# An antibody Fv against ferrous iron transport protein A

Our target was ferrous iron transport protein A from Bacillaceae: MNLMDLELGEHAVIKDMSRMNKWLQQRLIQMGIRNNSKIYVKNRLPFGGPCMLDCEGQCLSIRNKDARCLEVERLSCK

The starting Fv, with heavy (HC) and light (LC) chains each numbered sequentially: VH: QVQLVESGPEMRKPGESLKISCKTSGYGFSWYIYAWVRQLPGKGLQWMGIINPDEGIIRYHPSVQGHVTMSTDSSLTTAYLQWSSLKASDTGIYYCARLDHGLFSSEVGFSWGQGTLVTVSS VL: DIQLTQSPDSLAVSLGERATINCKSSQSLVYSKNFKGDFAWYQHKSGQPPKLLFFWASNRASGVSDRFSGSGSGTDFTLTIDNLQAEDVALYYCQHTSENSMNFGQGTKLEIK

Backbone model:
Amino acid sequence: MNLMDLELGEHAVIKDMSRMNKWLQQRLIQMGIRNNSKIYVKNRLPFGGPCMLDCEGQCLSIRNKDARCLEVERLSCK
Amino acid sequence: QVQLVESGPEMRKPGESLKISCKTSGYGFSWYIYAWVRQLPGKGLQWMGIINPDEGIIRYHPSVQGHVTMSTDSSLTTAYLQWSSLKASDTGIYYCARLDHGLFSSEVGFSWGQGTLVTVSS
Amino acid sequence: DIQLTQSPDSLAVSLGERATINCKSSQSLVYSKNFKGDFAWYQHKSGQPPKLLFFWASNRASGVSDRFSGSGSGTDFTLTIDNLQAEDVALYYCQHTSENSMNFGQGTKLEIK
């Protein structure tokens, strides 16, 4: 599943960043964001605006196009 | 940092057409959502509509639906607001706005143009 | 549709004192599963474009003095300006962006007493 499949407030881990554009991958890695990083969706801006998420205490704003390329696995809440 | 530069003041008579523009600076014109907001005499700020050129989404406030048209031209990095037939009640100040956001920023909000004064009188 | 009502419509406050502006929404602006929306405050000075003060109700925008604070949730939101300065004279608007709208409060005129 990808980042666009998560609901507001859902927690997940990053599975695969390799389909994102190279510059964005490098920027995320430089900030300590990698596979298995924990994320949660903070907000989605209206009218097709970006996904805003928290990753390891950092705030990220990811365009929908880029979010579709970020593979994630939903964390289970029992 | 984006700058939004609107076209200059306009004087028109009722029934005339008008197209005003909002030129933006920087990269990624189609990455952002654009809005038009008006301030009529003695009134506060009122949104007129929102356009997302990347997703092809356009929404009008009901009070202006069918009266105005919003459009964009990505090659000119410009948003437009257009009337086919102006009314005297259209007199007011018209702002363009862009919803700003950044990759590693939690800040999200509109940046605004300087406003375009439109005067419609006989 | 969501309506925002500000109070007061105008106020006059002495230099160095505290100004308080309230905004009430017709519906709760709390989290939904897919979209929460964005509650913001804007300052609009004569002859200038509006300026963002707060986003997500209480997050101060870059370049905004720490004399300003935003608070509230649900239906009730507050903008507070401490140690009022002459440059704070302006119209102030609350604003909410939802899936179908970009509504503003009617505005509050702040003057020096």
């Amino acid at each position: 599943m990808n980042l666009m499949d998560l609901e507001l407030g859902e927690h997940a881990v990053i599975k695969d960043m390799s389909r994102m554009n190279k510059w964005l991958q490098q920027r995320l890695i430089q900030m300590g964001i990698r596979n298995n990083s924990k994320i949660y969706v903070k907000n989605r801006l209206p009218f097709g605006g970006p996904c805003m998420l928290d990753c390891e205490g950092q705030c990220l704003s990811i365009r929908n196009k880029d979010a579709r390329c970020l593979e994630v696995e939903r964390l289970s809440c029992k | 940092q984006v700058q939004l530069v609107e076209s200059g003041p306009e004087m028109r008579k009722p029934g005339e057409s008008l197209k005003i523009s909002c030129k933006t600076s920087g990269y990624g014109f189609s990455w952002y959502i654009y809005a038009w907001v008006r301030q009529l005499p003695g009134k506060g700020l009122q949104w007129m509509g929102i356009i997302n050129p990347d997703e092809g989404i356009i929404r009008y406030h009901p009070s202006v639906q069918g009266h105005v048209t919003m459009s964009t031209d990505s090659s000119l990095t410009t948003a437009y607001l257009q009337w086919s037939s102006l009314k005297a009640s259209d007199t007011g100040i018209y702002y363009c706005a862009r919803l700003d956001h950044g990759l590693f920023s939690s800040e999200v909000g509109f940046s605004w143009g300087q406003g375009t004064l439109v005067t419609v009188s006989s | 549709d969501i309506q925002l009502t500000q109070s007061p419509d105008s106020l006059a406050v002495s230099l160095g004192e505290r100004a308080t502006i309230n905004c009430k929404s017709s519906q709760s602006l709390v989290y939904s599963k897919n979209f929460k929306g964005d509650f913001a405050w804007y300052q609009h000075k004569s002859g200038q474009p509006p300026k963002l003060l707060f986003f997500w109700a209480s997050n101060r925008a870059s370049g905004v003095s720490d004399r300003f604070s935003g608070s509230g949730s649900g239906t009730d939101f507050t903008l507070t300006i401490d140690n009022l300065q002459a440059e704070d004279v302006a119209l102030y608007y609350c604003q909410h962006t939802s899936e179908n709208s970009m509504n503003f409060g009617q505005g509050t005129k702040l003057e020096i007493k």

Every structure and every effect on binding here was computed, and none was measured.

## CDR-L1 and the helical face

We began with LC Tyr31Met, and predicted affinity was maintained. In CDR-L1, the tyrosine had rested against the target's Leu8 and hydrogen-bonded to its backbone. Methionine kept only the packing, so that bond seemed dispensable. The starting design remained the current lead.

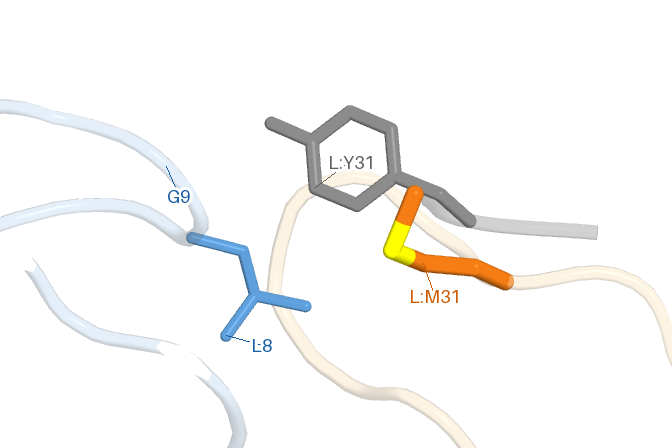
LC Tyr31Met near Leu8 and Gly9, with the old side chain gray, the new one orange and target residues blue. These views use one predicted model apiece and draw its polar contacts as dashes; the text counts only contacts that most of the models share.

Next, HC Leu103Phe in CDR-H3 was predicted to be neutral. Leucine had met the target's Trp23 and Leu24 and shared a backbone hydrogen bond with Ser61. Phenylalanine instead reached Arg27, Met31 and Leu60, while HC Phe104 lost Leu60. It looked like an even trade, and we left it.

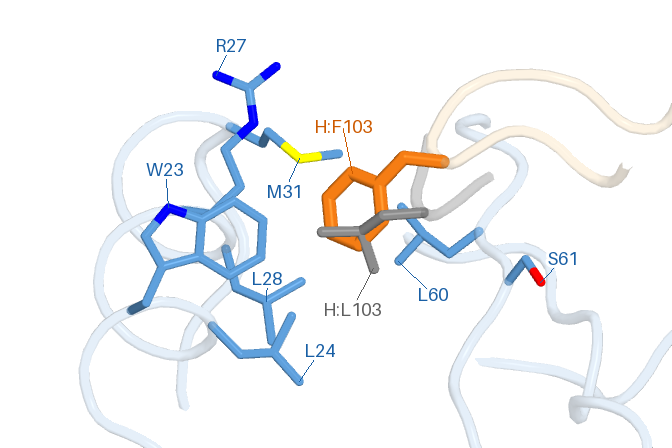
HC Leu103Phe with target Trp23, Leu24, Arg27, Met31, Leu60 and Ser61.

## The basic patch and the Phe47 loop

After HC Asp54Glu with LC Tyr31His, the modelled binder held on about as tightly as the current lead. In CDR-H2, the longer glutamate extended aspartate's salt bridge with target Lys65 to Arg63 as well, but histidine lost hold of Leu8. A gain and a loss may have cancelled, and the pair was set aside.

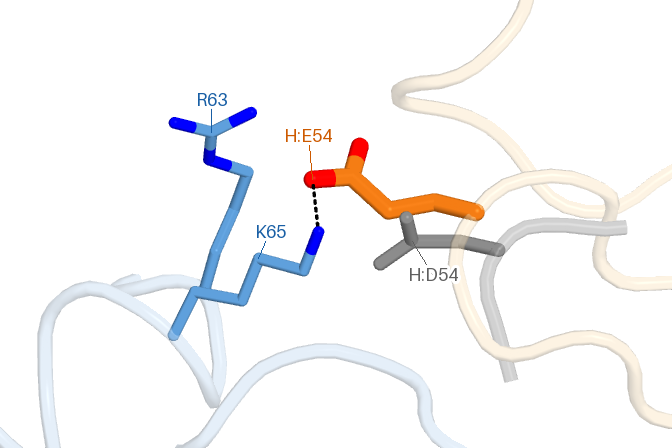
HC Asp54Glu with target Arg63 and Lys65.

In the LC Thr97Ile variant, predicted recognition improved. Threonine in CDR-L3 had touched the target's Pro46, and isoleucine covered Phe47 too, plausibly because a larger nonpolar side chain suited this greasy loop. CDR-L1 also rearranged, gaining a hydrogen bond to target Tyr40 and losing contacts with Asn43 and Arg44. This became the current lead.

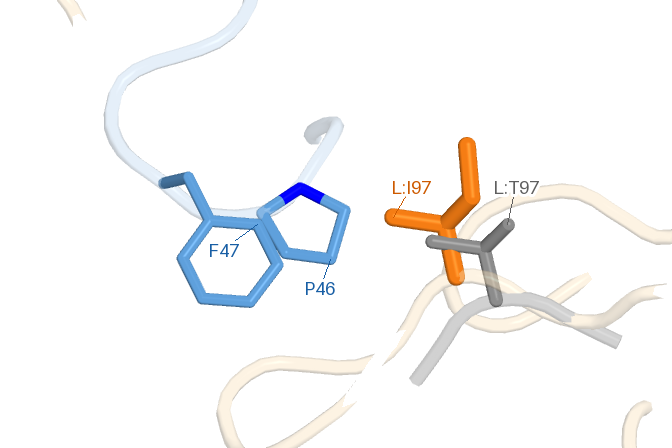
LC Thr97Ile with target Pro46 and Phe47.

Then came HC Val108Tyr, and the computed hold was far looser. Both side chains lay against the target's Leu45, but with tyrosine, LC Ile97 lost Phe47 and CDR-L1 lost hydrogen bonds to Tyr40 and Asn43. Despite new contacts nearby, the ring was probably too bulky for this CDR-H3 site.

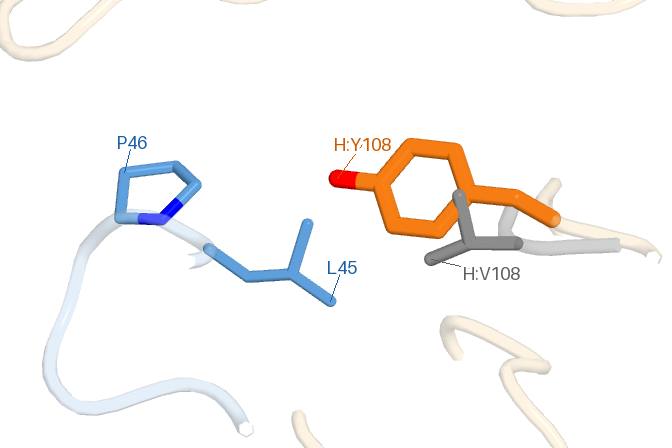
HC Val108Tyr with target Leu45 and Pro46.

With HC Glu55Leu and HC Ser105Pro, the model suggested much weaker binding. Leucine gave up a salt bridge to the target's Arg68 and only brushed Gly48. Proline lost serine's light touch on the strand around Ser61, and HC Leu103 lost its backbone bond there. The missing charge or a stiffened CDR-H3 could have been responsible.

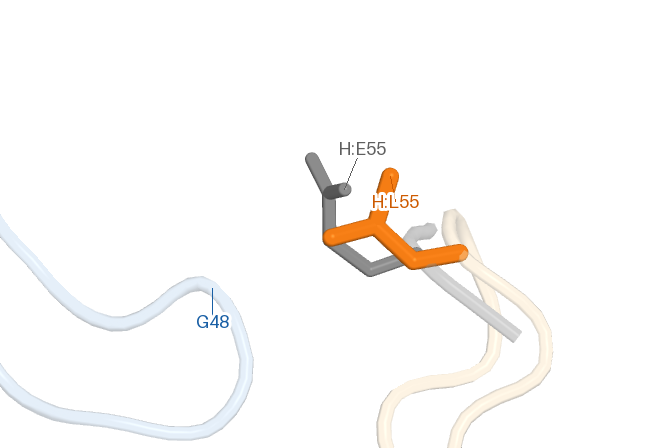
HC Glu55Leu by target Gly48, with the old binder laid onto the new pose.

Predicted affinity increased following HC Asp54Glu with LC Ser98Ala. Glutamate kept aspartate's contact with the target's Lys65 and added a salt bridge to Arg63. Alanine, like serine, just grazed Pro46 and Phe47. The bridge was a tempting explanation, but neither swap was tested alone. Both entered the current lead.

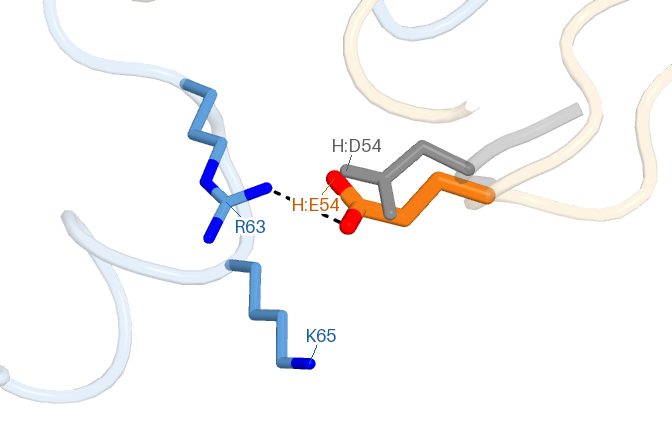
HC Asp54Glu with target Arg63 and Lys65.

## CDR-H3 and its neighbours

Applied together, HC Phe104Asp and LC Phe35Gln were predicted to be highly detrimental. HC Phe104 had nestled among the target's Arg27, Leu28, Met31 and Leu60, a largely nonpolar patch that aspartate hardly reached. Glutamine kept Pro46 but lost Arg44, and HC Leu103 lost its bond to Ser61. A charge probably suited that patch poorly, though either swap could have contributed.

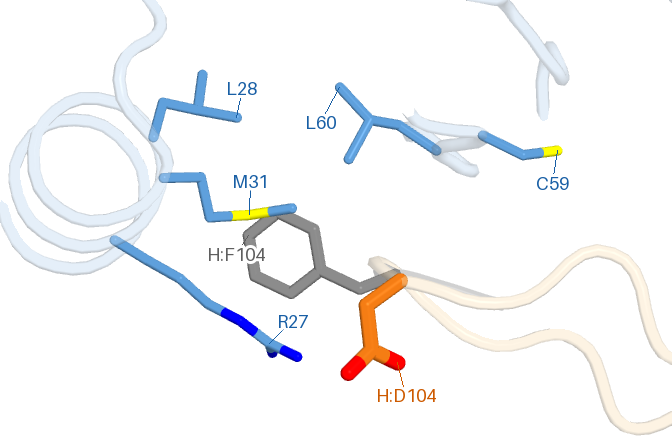
HC Phe104Asp with target Arg27, Leu28, Met31, Cys59 and Leu60.

After HC His101Tyr, the modelled binder held on more tightly. Histidine had leaned on the target's Pro50, and tyrosine spanned both Pro50 and Ser61. HC Ser105 gained a backbone hydrogen bond to Ser61, and HC Glu54 settled against Arg63. The larger ring may have seated CDR-H3 better, and it joined the current lead.

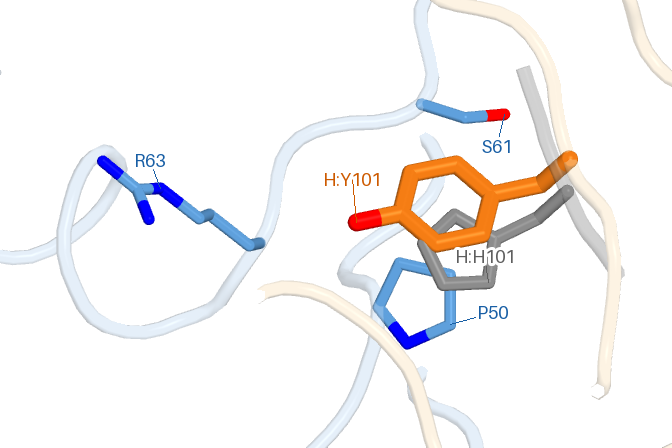
HC His101Tyr with target Pro50, Ser61 and Arg63.

## CDR-H2 and the central strands

In the HC Arg59Trp variant, predicted recognition matched the current lead. Both side chains lay against the target's Phe47, suggesting that this CDR-H2 position supplied surface more than charge. Arginine stayed.

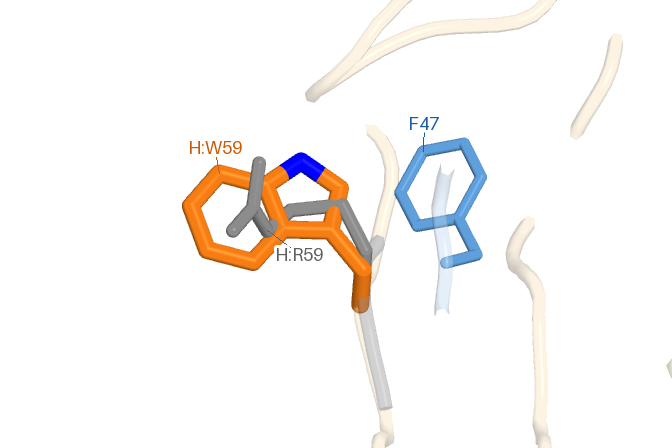
HC Arg59Trp with target Phe47.

The next step paired HC Ile57Leu with HC Tyr101Gln, and the computed hold was far looser. Leucine preserved the contact with target Phe47. Glutamine actually added Leu45, Met52 and a hydrogen bond to Ser61, but HC Leu103 and HC Phe104 slipped from the helical Leu24 and Leu28. Losing the ring may have unsettled CDR-H3, although the swaps were not separated.

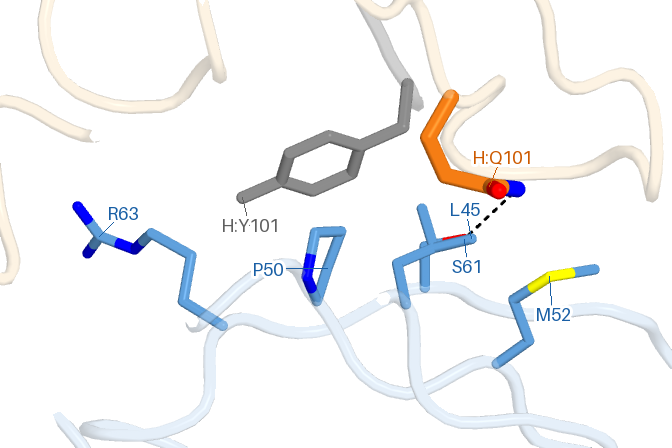
HC Tyr101Gln with target Leu45, Pro50, Met52, Ser61 and Arg63.

HC Glu54Trp appeared, in the model, to bind much less strongly than the current lead. Tryptophan still met the target's Lys65 but gave up Arg63 and the salt bridge. This basic patch seemed to prefer an acid to a large neutral ring.

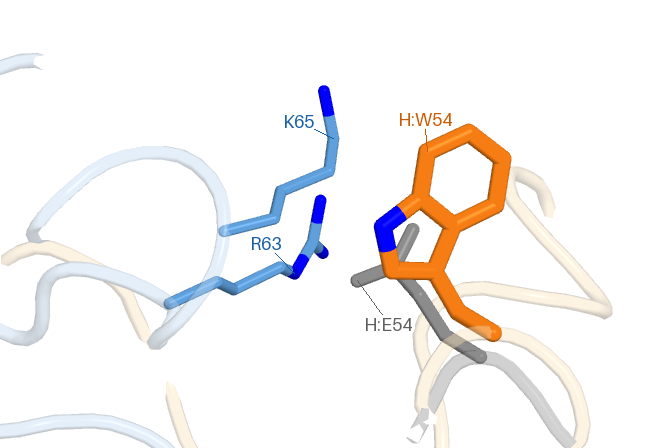
HC Glu54Trp with target Arg63 and Lys65.

## The tip of CDR-H3 and CDR-L1

Following HC Phe104Ser, predicted affinity decreased. Serine kept the target's Met31 but lost Arg27, Leu28 and Leu60. This time the position changed alone, supporting the idea that a large hydrophobic side chain mattered here.

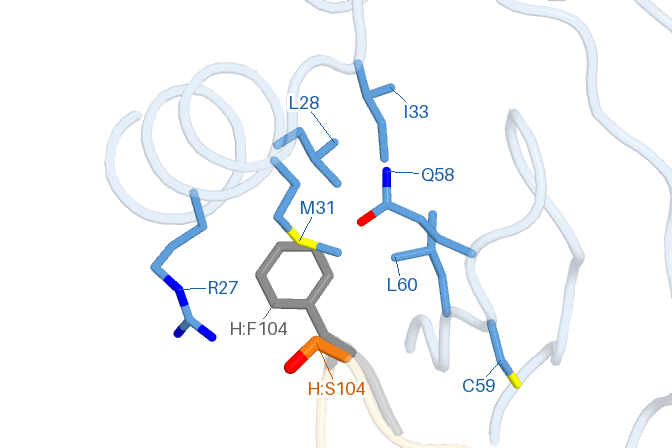
HC Phe104Ser with target Arg27, Leu28, Met31 and Leu60.

HC Gly102Asp was predicted to be neutral. Both residues only skimmed the target's Ser61, so there was apparently room for a charge but little for it to do. Glycine stayed.

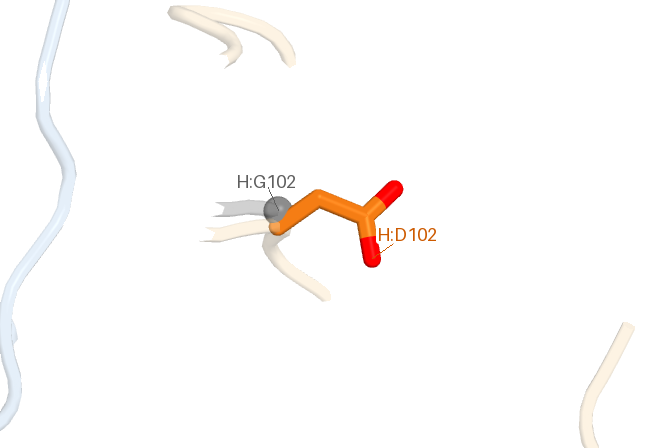
HC Gly102Asp, with no target residue close enough to be drawn.

After LC Asp38Ile, the modelled binder held on about as tightly as before. Isoleucine pressed against the target's Leu45, which aspartate had only brushed. However, HC Val108 lost Met52 and LC Gly37 lost its backbone bond to Asn43, perhaps offsetting the gain. The swap was not kept.

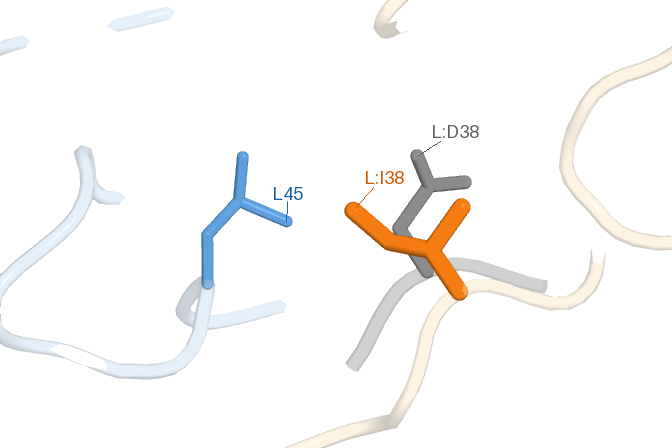
LC Asp38Ile with target Leu45.

In the HC Leu103Gly variant, predicted recognition was far poorer. The backbone bond to target Ser61 survived, but the contact with Leu24 vanished and HC Phe104 lost Leu28. Since phenylalanine had been tolerated here, hydrophobic bulk seemed important, and glycine may also have made the loop floppier.

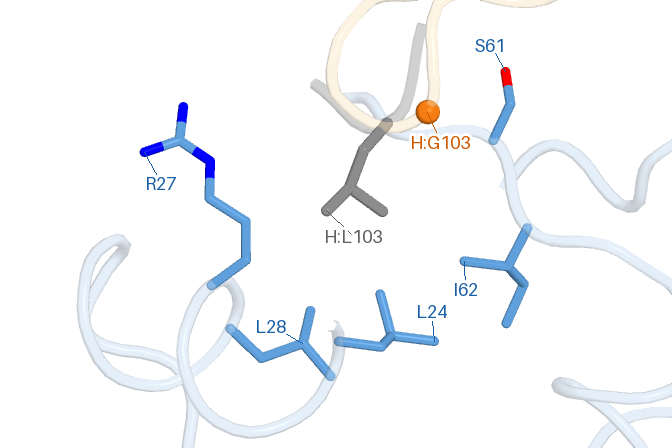
HC Leu103Gly with target Leu24, Arg27, Leu28, Ser61 and Ile62.

With LC Lys33Thr, the computed hold was neither tighter nor looser. Lysine had no lasting contact in the current lead, and threonine merely grazed the target's Tyr40. A new hydrogen bond from LC Asn34 to Tyr40 brought no net benefit, and lysine stayed.

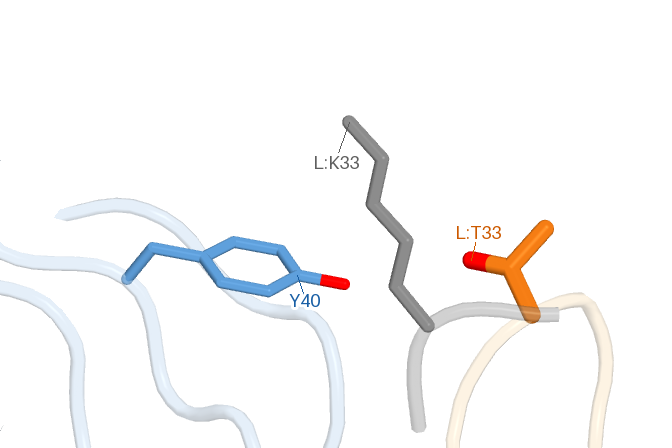
LC Lys33Thr with target Tyr40.

## What the target wants

The best design carried HC Asp54Glu, HC His101Tyr, LC Thr97Ile and LC Ser98Ala. It was predicted to bind far better than the start, with a confidently modelled interface.

Its sequence: VH: QVQLVESGPEMRKPGESLKISCKTSGYGFSWYIYAWVRQLPGKGLQWMGIINPEEGIIRYHPSVQGHVTMSTDSSLTTAYLQWSSLKASDTGIYYCARLDYGLFSSEVGFSWGQGTLVTVSS VL: DIQLTQSPDSLAVSLGERATINCKSSQSLVYSKNFKGDFAWYQHKSGQPPKLLFFWASNRASGVSDRFSGSGSGTDFTLTIDNLQAEDVALYYCQHIAENSMNFGQGTKLEIK

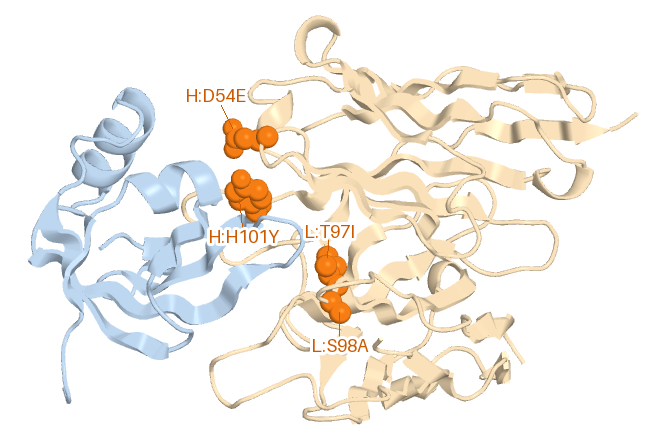
The final complex, with the target pale blue, the binder pale orange and side chains that differ from the start as orange spheres.

The predictions favored large hydrophobic side chains at HC 103 and 104, facing the target's Leu24, Leu28, Met31 and Leu60, with CDR-H3 backbone bonds to Ser61. They favored tyrosine at HC 101 over target Pro50, compact valine at HC 108 beside Leu45, and isoleucine at LC 97 against Pro46 and Phe47. Opposite the target's Arg63, Lys65 and Arg68, they favored acids at HC 54 and probably HC 55.

They argued against small or polar replacements at HC 103 and 104, and against bulky rings at HC 54 or 108. Proline at HC 105 and glutamine at HC 101 were suspect, though only tried alongside other swaps. HC 59 and 102 and LC 31, 33 and 38 tolerated the single swaps tried, without a predicted gain.